Fitting an antibody to a Vibrio cupin

The site on this cupin domain-containing protein from Vibrio poses a mixed chemical problem. Its strands offer greasy side chains, while its loops carry charges and polar groups. A binder has to cover the first kind of surface without stripping water from the second and giving nothing back.

The target sequence: MNLFYEADNHPWEYLGNGLKRKVVSLTKDLMAVHLCFDKGAVGAVYDHTVQEQIGYVVKGSFEVEVDGNKQILNAGDAFMAHRHLEKGAKSLEHDSVLLDLVNPH

The starting antibody Fv, heavy and light: VH: EVQLVESGGGLVQPGGSLRLSCAASGFTIDGYEMHWVRQAPGKGLEWVASIFPGDGSTSYADSVKGRFTISADTSKNTAYLQMNSLRAEDTAVYYCARATLLFHGTYPTWGIDYWGQGTLVTVSS VL: DIQMTQSPSSLSASVGDRVTITCRASQSDSYNIAWYQQKPGKAPKLLIYSISTLLSGVPSRFSGSRSGTDFTLTISSLQPEDFATYYCQQDYSGIYTFGQGTKVEIK

Structure prediction before any mutation:
Amino acid sequence: MNLFYEADNHPWEYLGNGLKRKVVSLTKDLMAVHLCFDKGAVGAVYDHTVQEQIGYVVKGSFEVEVDGNKQILNAGDAFMAHRHLEKGAKSLEHDSVLLDLVNPH
Amino acid sequence: EVQLVESGGGLVQPGGSLRLSCAASGFTIDGYEMHWVRQAPGKGLEWVASIFPGDGSTSYADSVKGRFTISADTSKNTAYLQMNSLRAEDTAVYYCARATLLFHGTYPTWGIDYWGQGTLVTVSS
Amino acid sequence: DIQMTQSPSSLSASVGDRVTITCRASQSDSYNIAWYQQKPGKAPKLLIYSISTLLSGVPSRFSGSRSGTDFTLTISSLQPEDFATYYCQQDYSGIYTFGQGTKVEIK
Repeated sequence: MNLFYEADNHPWEYLGNGLKRKVVSLTKDLMAVHLCFDKGAVGAVYDHTVQEQIGYVVKGSFEVEVDGNKQILNAGDAFMAHRHLEKGAKSLEHDSVLLDLVNPH
Repeated sequence: EVQLVESGGGLVQPGGSLRLSCAASGFTIDGYEMHWVRQAPGKGLEWVASIFPGDGSTSYADSVKGRFTISADTSKNTAYLQMNSLRAEDTAVYYCARATLLFHGTYPTWGIDYWGQGTLVTVSS
Repeated sequence: DIQMTQSPSSLSASVGDRVTITCRASQSDSYNIAWYQQKPGKAPKLLIYSISTLLSGVPSRFSGSRSGTDFTLTISSLQPEDFATYYCQQDYSGIYTFGQGTKVEIK
């Protein structure tokens, strides 16, 4: 039961296709994840899921598409995707990092 | 090796109470959802309750709300089900189960990946 | 009211047969579906989660799919060890609901 996240204590989990992640925090209804992207890598799979997502750009930049709307987001910018919306993110810079907040229920 | 061992089942009269225990080993429960799922003799599975011991949050099936309480003691690595105001329809094998985060792409979902062998509760006058 | 309507309740099949089992969700906007196998006297085992993703170690003859609110478990070529009862399960905002079960018996 650890209430604090210390990044150096958590190894990257490699997902393939230029993506890796670290779990930042976990509760029953909320997961926070760092997603790190190679330049040009595409993530945030279009799953048509029941989950909602908030993405916050920690580092670098992304071209983000939500429900057919594209926008370039830089560090400090964020997006929100309601359930069932199609979404995706493409990294525009090497080692771009997204903080991803997702409800696993 | 992950193991879940249920105990506390038995024969009880209607209106009575029982407390079930689920002792976990091979993992620490505070990172997982702990569940109770029951199966009446010759019948299908019925979800009863869940707890995420890491934040203490709980959920209940409508059929047991107000009568059953799920809890956990992380220092003993054990989940519990307090069953009050028992009825004949509560007669079942009660399984303890663990759910872990399973991923579809980058999206997590809780999935029940380990089950105990169950403990029988009989409610009969 | 959240319900999973599973059909058929039982079926008889021979080794090598293609078997399909269907669940219908009562909620049009929740599709977090899992499938479980249970053999007599044993606890259930998870086969498929998130509609179609096989749990590691589950044979590739098992598959899951969706058409609208109908969800299907398919066994492409039934093996002797697949004779069991199968359950679908929905997770809607942390409330779990199982289908009634389908018993797959040897013909």

Residues are numbered sequentially along each chain, not by an antibody scheme. All structures and binding outcomes here were computed, not measured.

The first mutant carried light Y31V, replacing a CDR-L1 tyrosine that lay against target H84. Its affinity probably stayed level with that of the starting design, which remained the working design. The valine touched target V50 instead, apparently a fair trade.

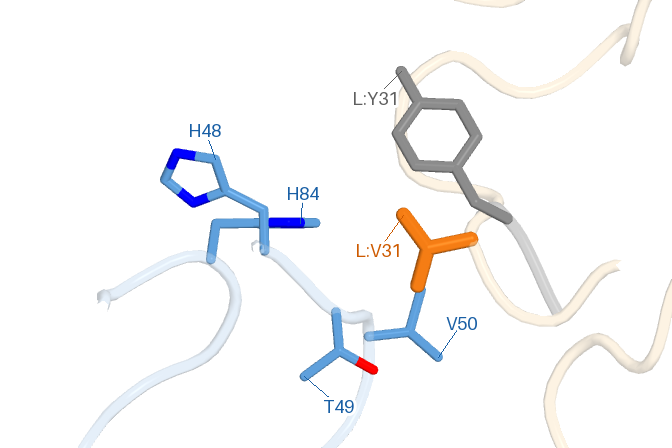
Light Y31V near target V50 and H84, with the old side chain gray, the new one orange and target residues blue. In every panel, a dashed line is a polar contact in that particular model; the text goes by what most predictions agree on, which may be fewer bonds.

Next came heavy S57K, heavy Y107D and light N32R together. The serine had grazed target K28, the tyrosine had hydrogen-bonded to target Q53 and K87, and the asparagine had brushed target V50. Set against the working design, this mutant was predicted to bind better, and all three edits were kept. Heavy K57 formed a salt bridge with target D29, and heavy D107 formed one with target K87 while hydrogen-bonding to target Q51. Light R32 donated hydrogen bonds to the backbone of target N103, P104 and H105. Complementary charges and polar groups plausibly helped, though no edit could be credited alone.

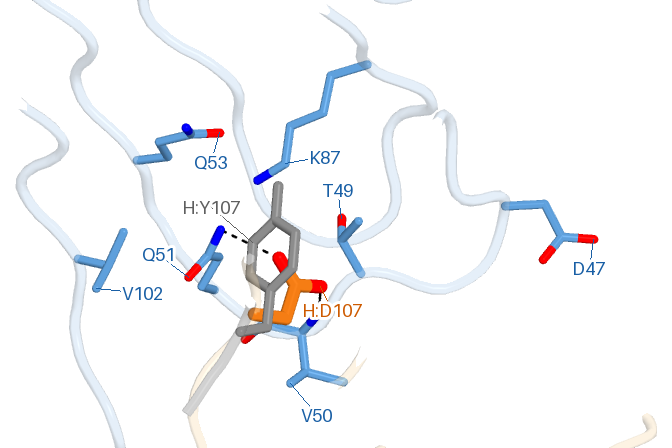
Heavy Y107D among target T49, Q51, Q53 and K87.

Heavy F103Y added a hydroxyl to a CDR-H3 ring resting on target R21 and M31. The mutant was likely on par with the working design and was not kept. Tyrosine met the same residues, suggesting that the hydroxyl added little.

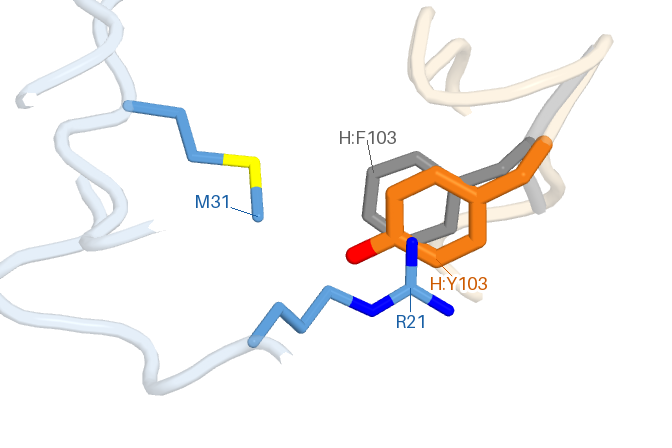
Heavy F103Y beside target R21 and M31.

Heavy F103G took that ring away from target R21 and M31 altogether. The likely effect was much weaker binding, and the complex could not be modelled reliably. Glycine covers almost no surface and makes a loop more flexible, and either could have hurt.

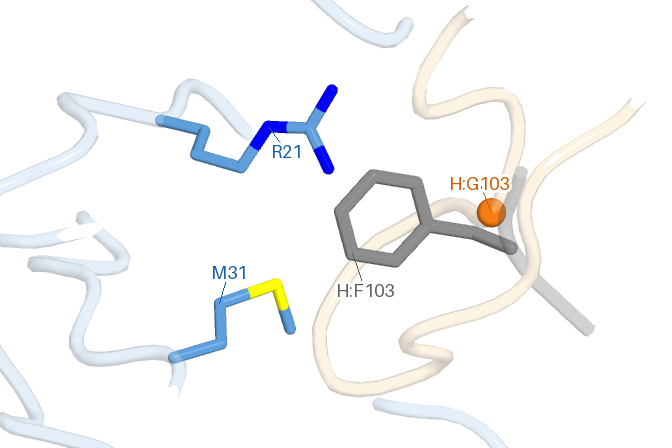
Heavy F103G with target R21 and M31.

Heavy S50Y was paired with light Y31L. The serine had hydrogen-bonded to target K28, and the tyrosine had touched target V50 and H84. Affinity probably sank far below the working design's, and no trustworthy structure emerged. A bulky ring may have crowded the target lysine, but the leucine could not be cleared of blame.

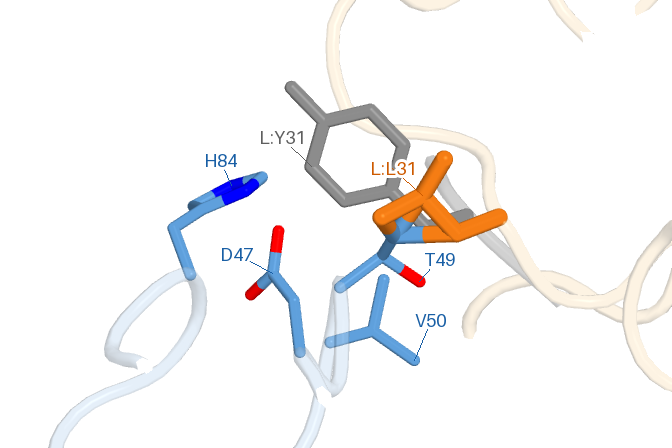
Light Y31L near target V50 and H84.

Heavy S59Q and heavy P108L changed a serine at the fringe of target K28 and a proline nestled against target M31, V102 and P104. Compared with the working design, predicted binding was far inferior, and the antibody's placement was uncertain. Proline may both brace CDR-H3 and fit this greasy patch, although the glutamine could also have done harm.

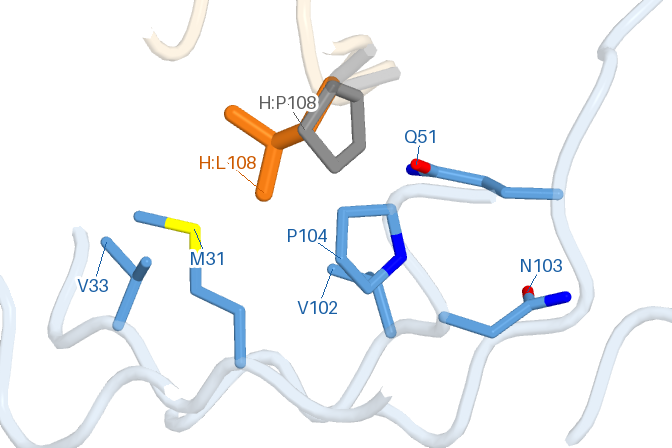
Heavy P108L with target M31, V102 and P104.

Heavy L101I was combined with light Y31V. The leucine had contacted target L26 and M31, and the tyrosine target V50 and H84. This mutant was likely a tighter binder and became the working design. Isoleucine added contact with target P104, valine kept only target V50, and heavy W110 gained a backbone hydrogen bond with target P104. Heavy H104 lost touch with target H48. Since the valine had been neutral earlier, a better fit by isoleucine was a tempting explanation, but that edit was never tested alone.

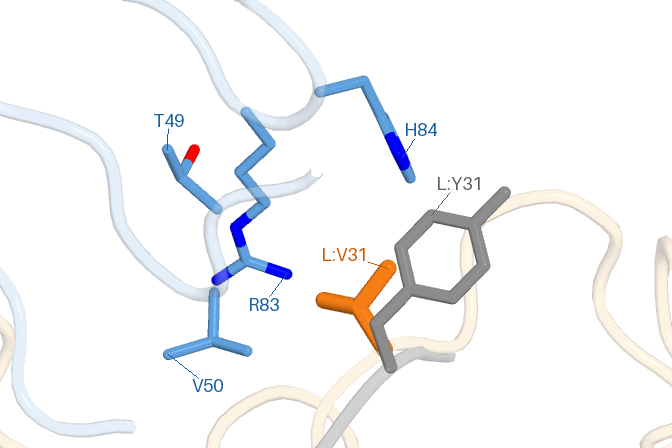
Light Y31V with target T49, V50, R83 and H84.

Heavy T106H replaced a CDR-H3 threonine lying against target L35. Binding probably got neither stronger nor weaker, so threonine stayed. The histidine leaned on target G43 instead, seemingly swapping one modest contact for another.

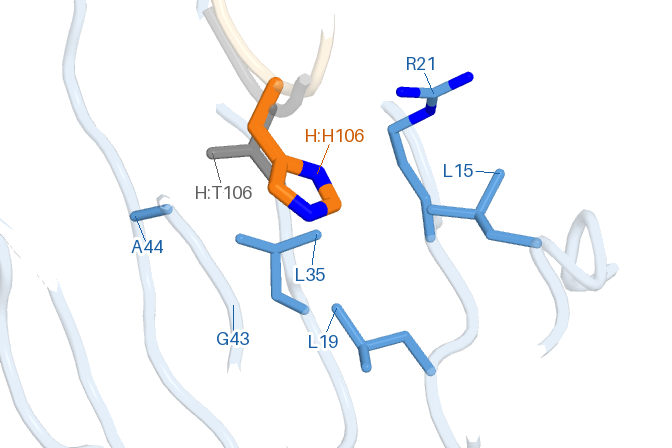
Heavy T106H near target L35 and G43.

The next mutant combined heavy D55E, heavy I101L and light V31Y. The aspartate had touched target T27 and hydrogen-bonded to the backbone of target K28. The isoleucine had met target L26, M31 and P104, and the valine target V50. Affinity probably fell below the working design's. Glutamate preserved the aspartate's contacts and tyrosine regained target H84, but leucine did not reach target P104. Undoing the earlier pair of edits plausibly undid their benefit, though the glutamate might have contributed.

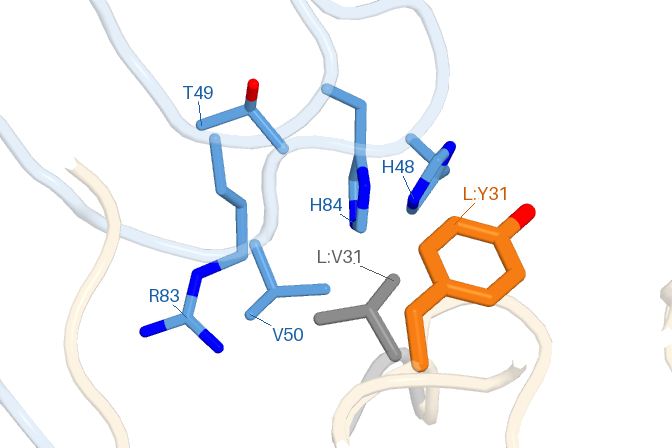
Light V31Y near target V50 and H84.

Heavy G54K and heavy T58S altered CDR-H2 residues that only skimmed target M1 and K28, respectively. Predicted binding was indistinguishable from the working design's, and neither edit was kept. The lysine settled against target M1 while the serine stayed peripheral, so these rim contacts seemed to count for little.

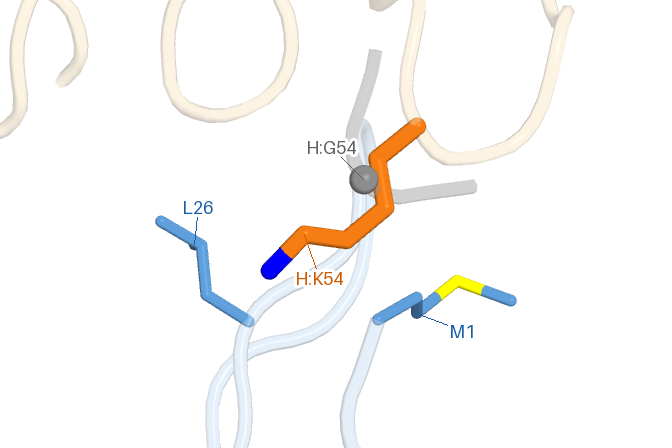
Heavy G54K near target M1 and L26.

Light V31Q and light G94H replaced the valine on target V50 and a CDR-L3 glycine just within reach of target H105. The mutant was likely a far looser binder. Glutamine shifted to target T49, while histidine touched target K28 and H105 and hydrogen-bonded to target D29. Meanwhile, heavy W110 lost its backbone bond to target P104, and light D91 no longer packed against target H105. The new contacts may have come at the cost of more valuable ones.

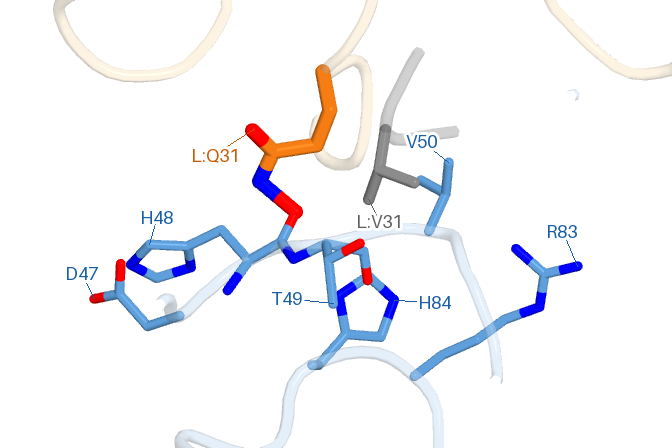
Light V31Q with target T49, V50 and H84.

Heavy P108K and heavy W110L came next. The proline had rested on target M31 and V102. The tryptophan had covered target L26, P104 and H105, with hydrogen bonds to H105 and the backbones of target K28 and P104. The likely effect was much weaker binding, with no dependable model of the complex. Lysine would put a charge on a greasy patch, and leucine lacks tryptophan's broad face and ring NH, so either could explain the loss.

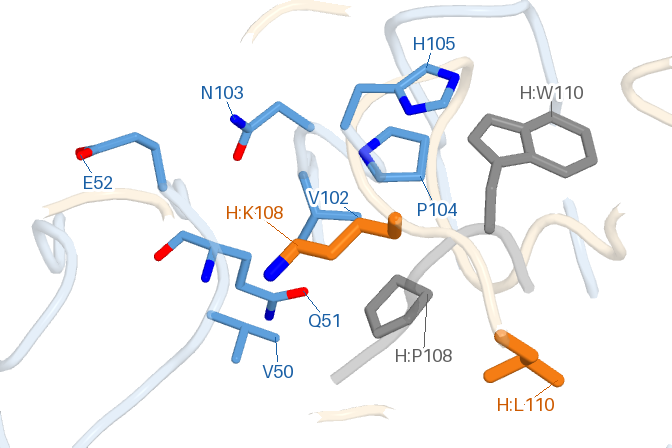
Heavy P108K and W110L laid onto the working design's pose, near target V102, P104 and H105.

Another mutant combined heavy D55E, heavy F103M and light R32M. The aspartate had met target T27 and K28, the phenylalanine target R21 and M31, and the arginine target N103, P104 and H105. Affinity probably dropped far below the working design's. Glutamate kept its bond to the target K28 backbone, but heavy M103 touched only target R21. Light M32 lay against target V50, Q51 and H105 without arginine's hydrogen bonds. Losing the ring and losing those donors were both plausible causes.

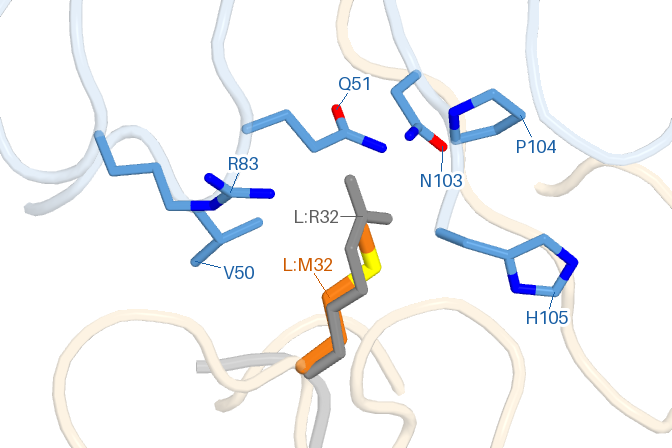
Light R32M with target V50, N103, P104 and H105.

Heavy D30I, heavy F52L and light G94E were tried together. The aspartate had no lasting target contact, the phenylalanine lay along target L26, T27 and K28, and the glycine grazed target H105. Against the working design, predicted binding was far inferior, and no reliable arrangement was found. Leucine may have covered that stretch poorly, or light position 94 may have lacked room for a side chain.

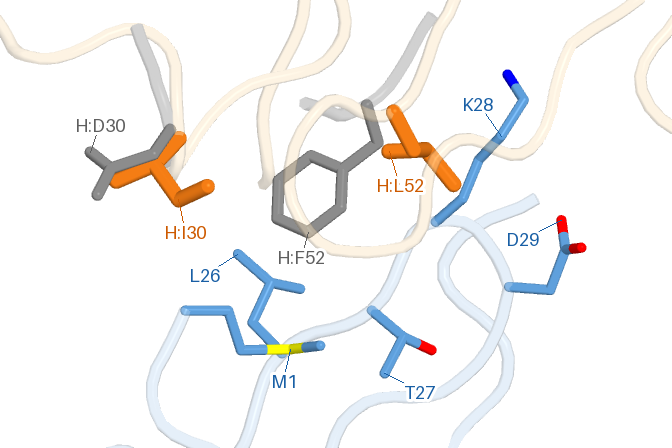
Heavy F52L and D30I laid onto the working design's pose, near target L26, T27 and K28.

Heavy F103W put a larger ring in place of the phenylalanine on target R21 and M31. The mutant was likely tighter than the working design, and the edit was kept. Tryptophan held those contacts and also reached target V33. Covering more of the greasy strands would explain why it gained where tyrosine was neutral and glycine lost heavily.

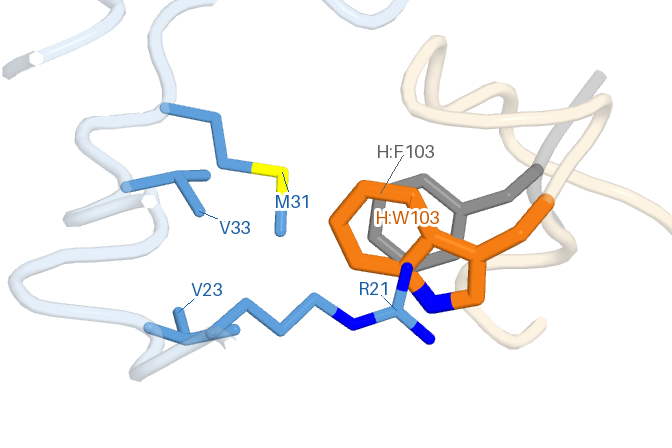
Heavy F103W with target R21, M31 and V33.

That mutant was the best overall, predicted to bind far better than the start, with a confidently modelled interface. It carried heavy S57K, L101I, F103W and Y107D, plus light Y31V and N32R.

The final sequence: VH: EVQLVESGGGLVQPGGSLRLSCAASGFTIDGYEMHWVRQAPGKGLEWVASIFPGDGKTSYADSVKGRFTISADTSKNTAYLQMNSLRAEDTAVYYCARATILWHGTDPTWGIDYWGQGTLVTVSS VL: DIQMTQSPSSLSASVGDRVTITCRASQSDSVRIAWYQQKPGKAPKLLIYSISTLLSGVPSRFSGSRSGTDFTLTISSLQPEDFATYYCQQDYSGIYTFGQGTKVEIK

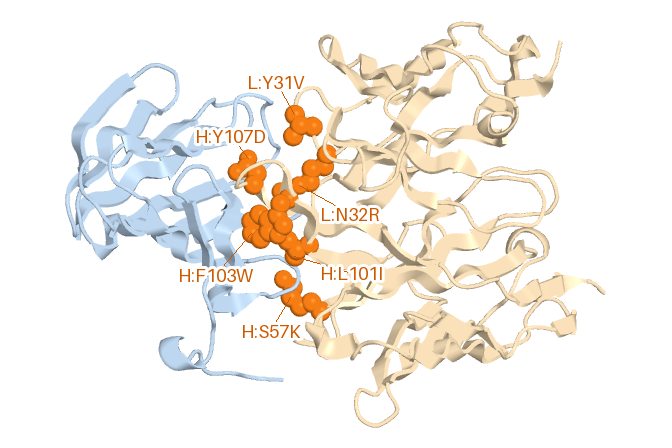
The whole final complex, with the target pale blue, the binder pale orange and side chains that differ from the start as orange spheres.

For this target, the predictions favor a hydrophobic CDR-H3 core over target L26, M31, V33, V102 and P104. That means a large aromatic at heavy 103, preferably tryptophan, alongside heavy I101, P108 and W110, with heavy F52 covering target L26 to K28. Around the core they favor matched charges: heavy E33 for target K28, heavy K57 for target D29 and heavy D107 for target K87. Light R32 supplies donors to the backbone at the target's end, while light D91 and Y96 hold target H105.

The clearest thing to avoid is stripping the side chain from heavy 103. Replacing heavy F52, P108, W110 or light R32, or enlarging heavy S50 or light G94, also looks risky, though each was tested only alongside other edits. Swapping contacts at heavy 106 or adding one at heavy 54 brought no predicted gain.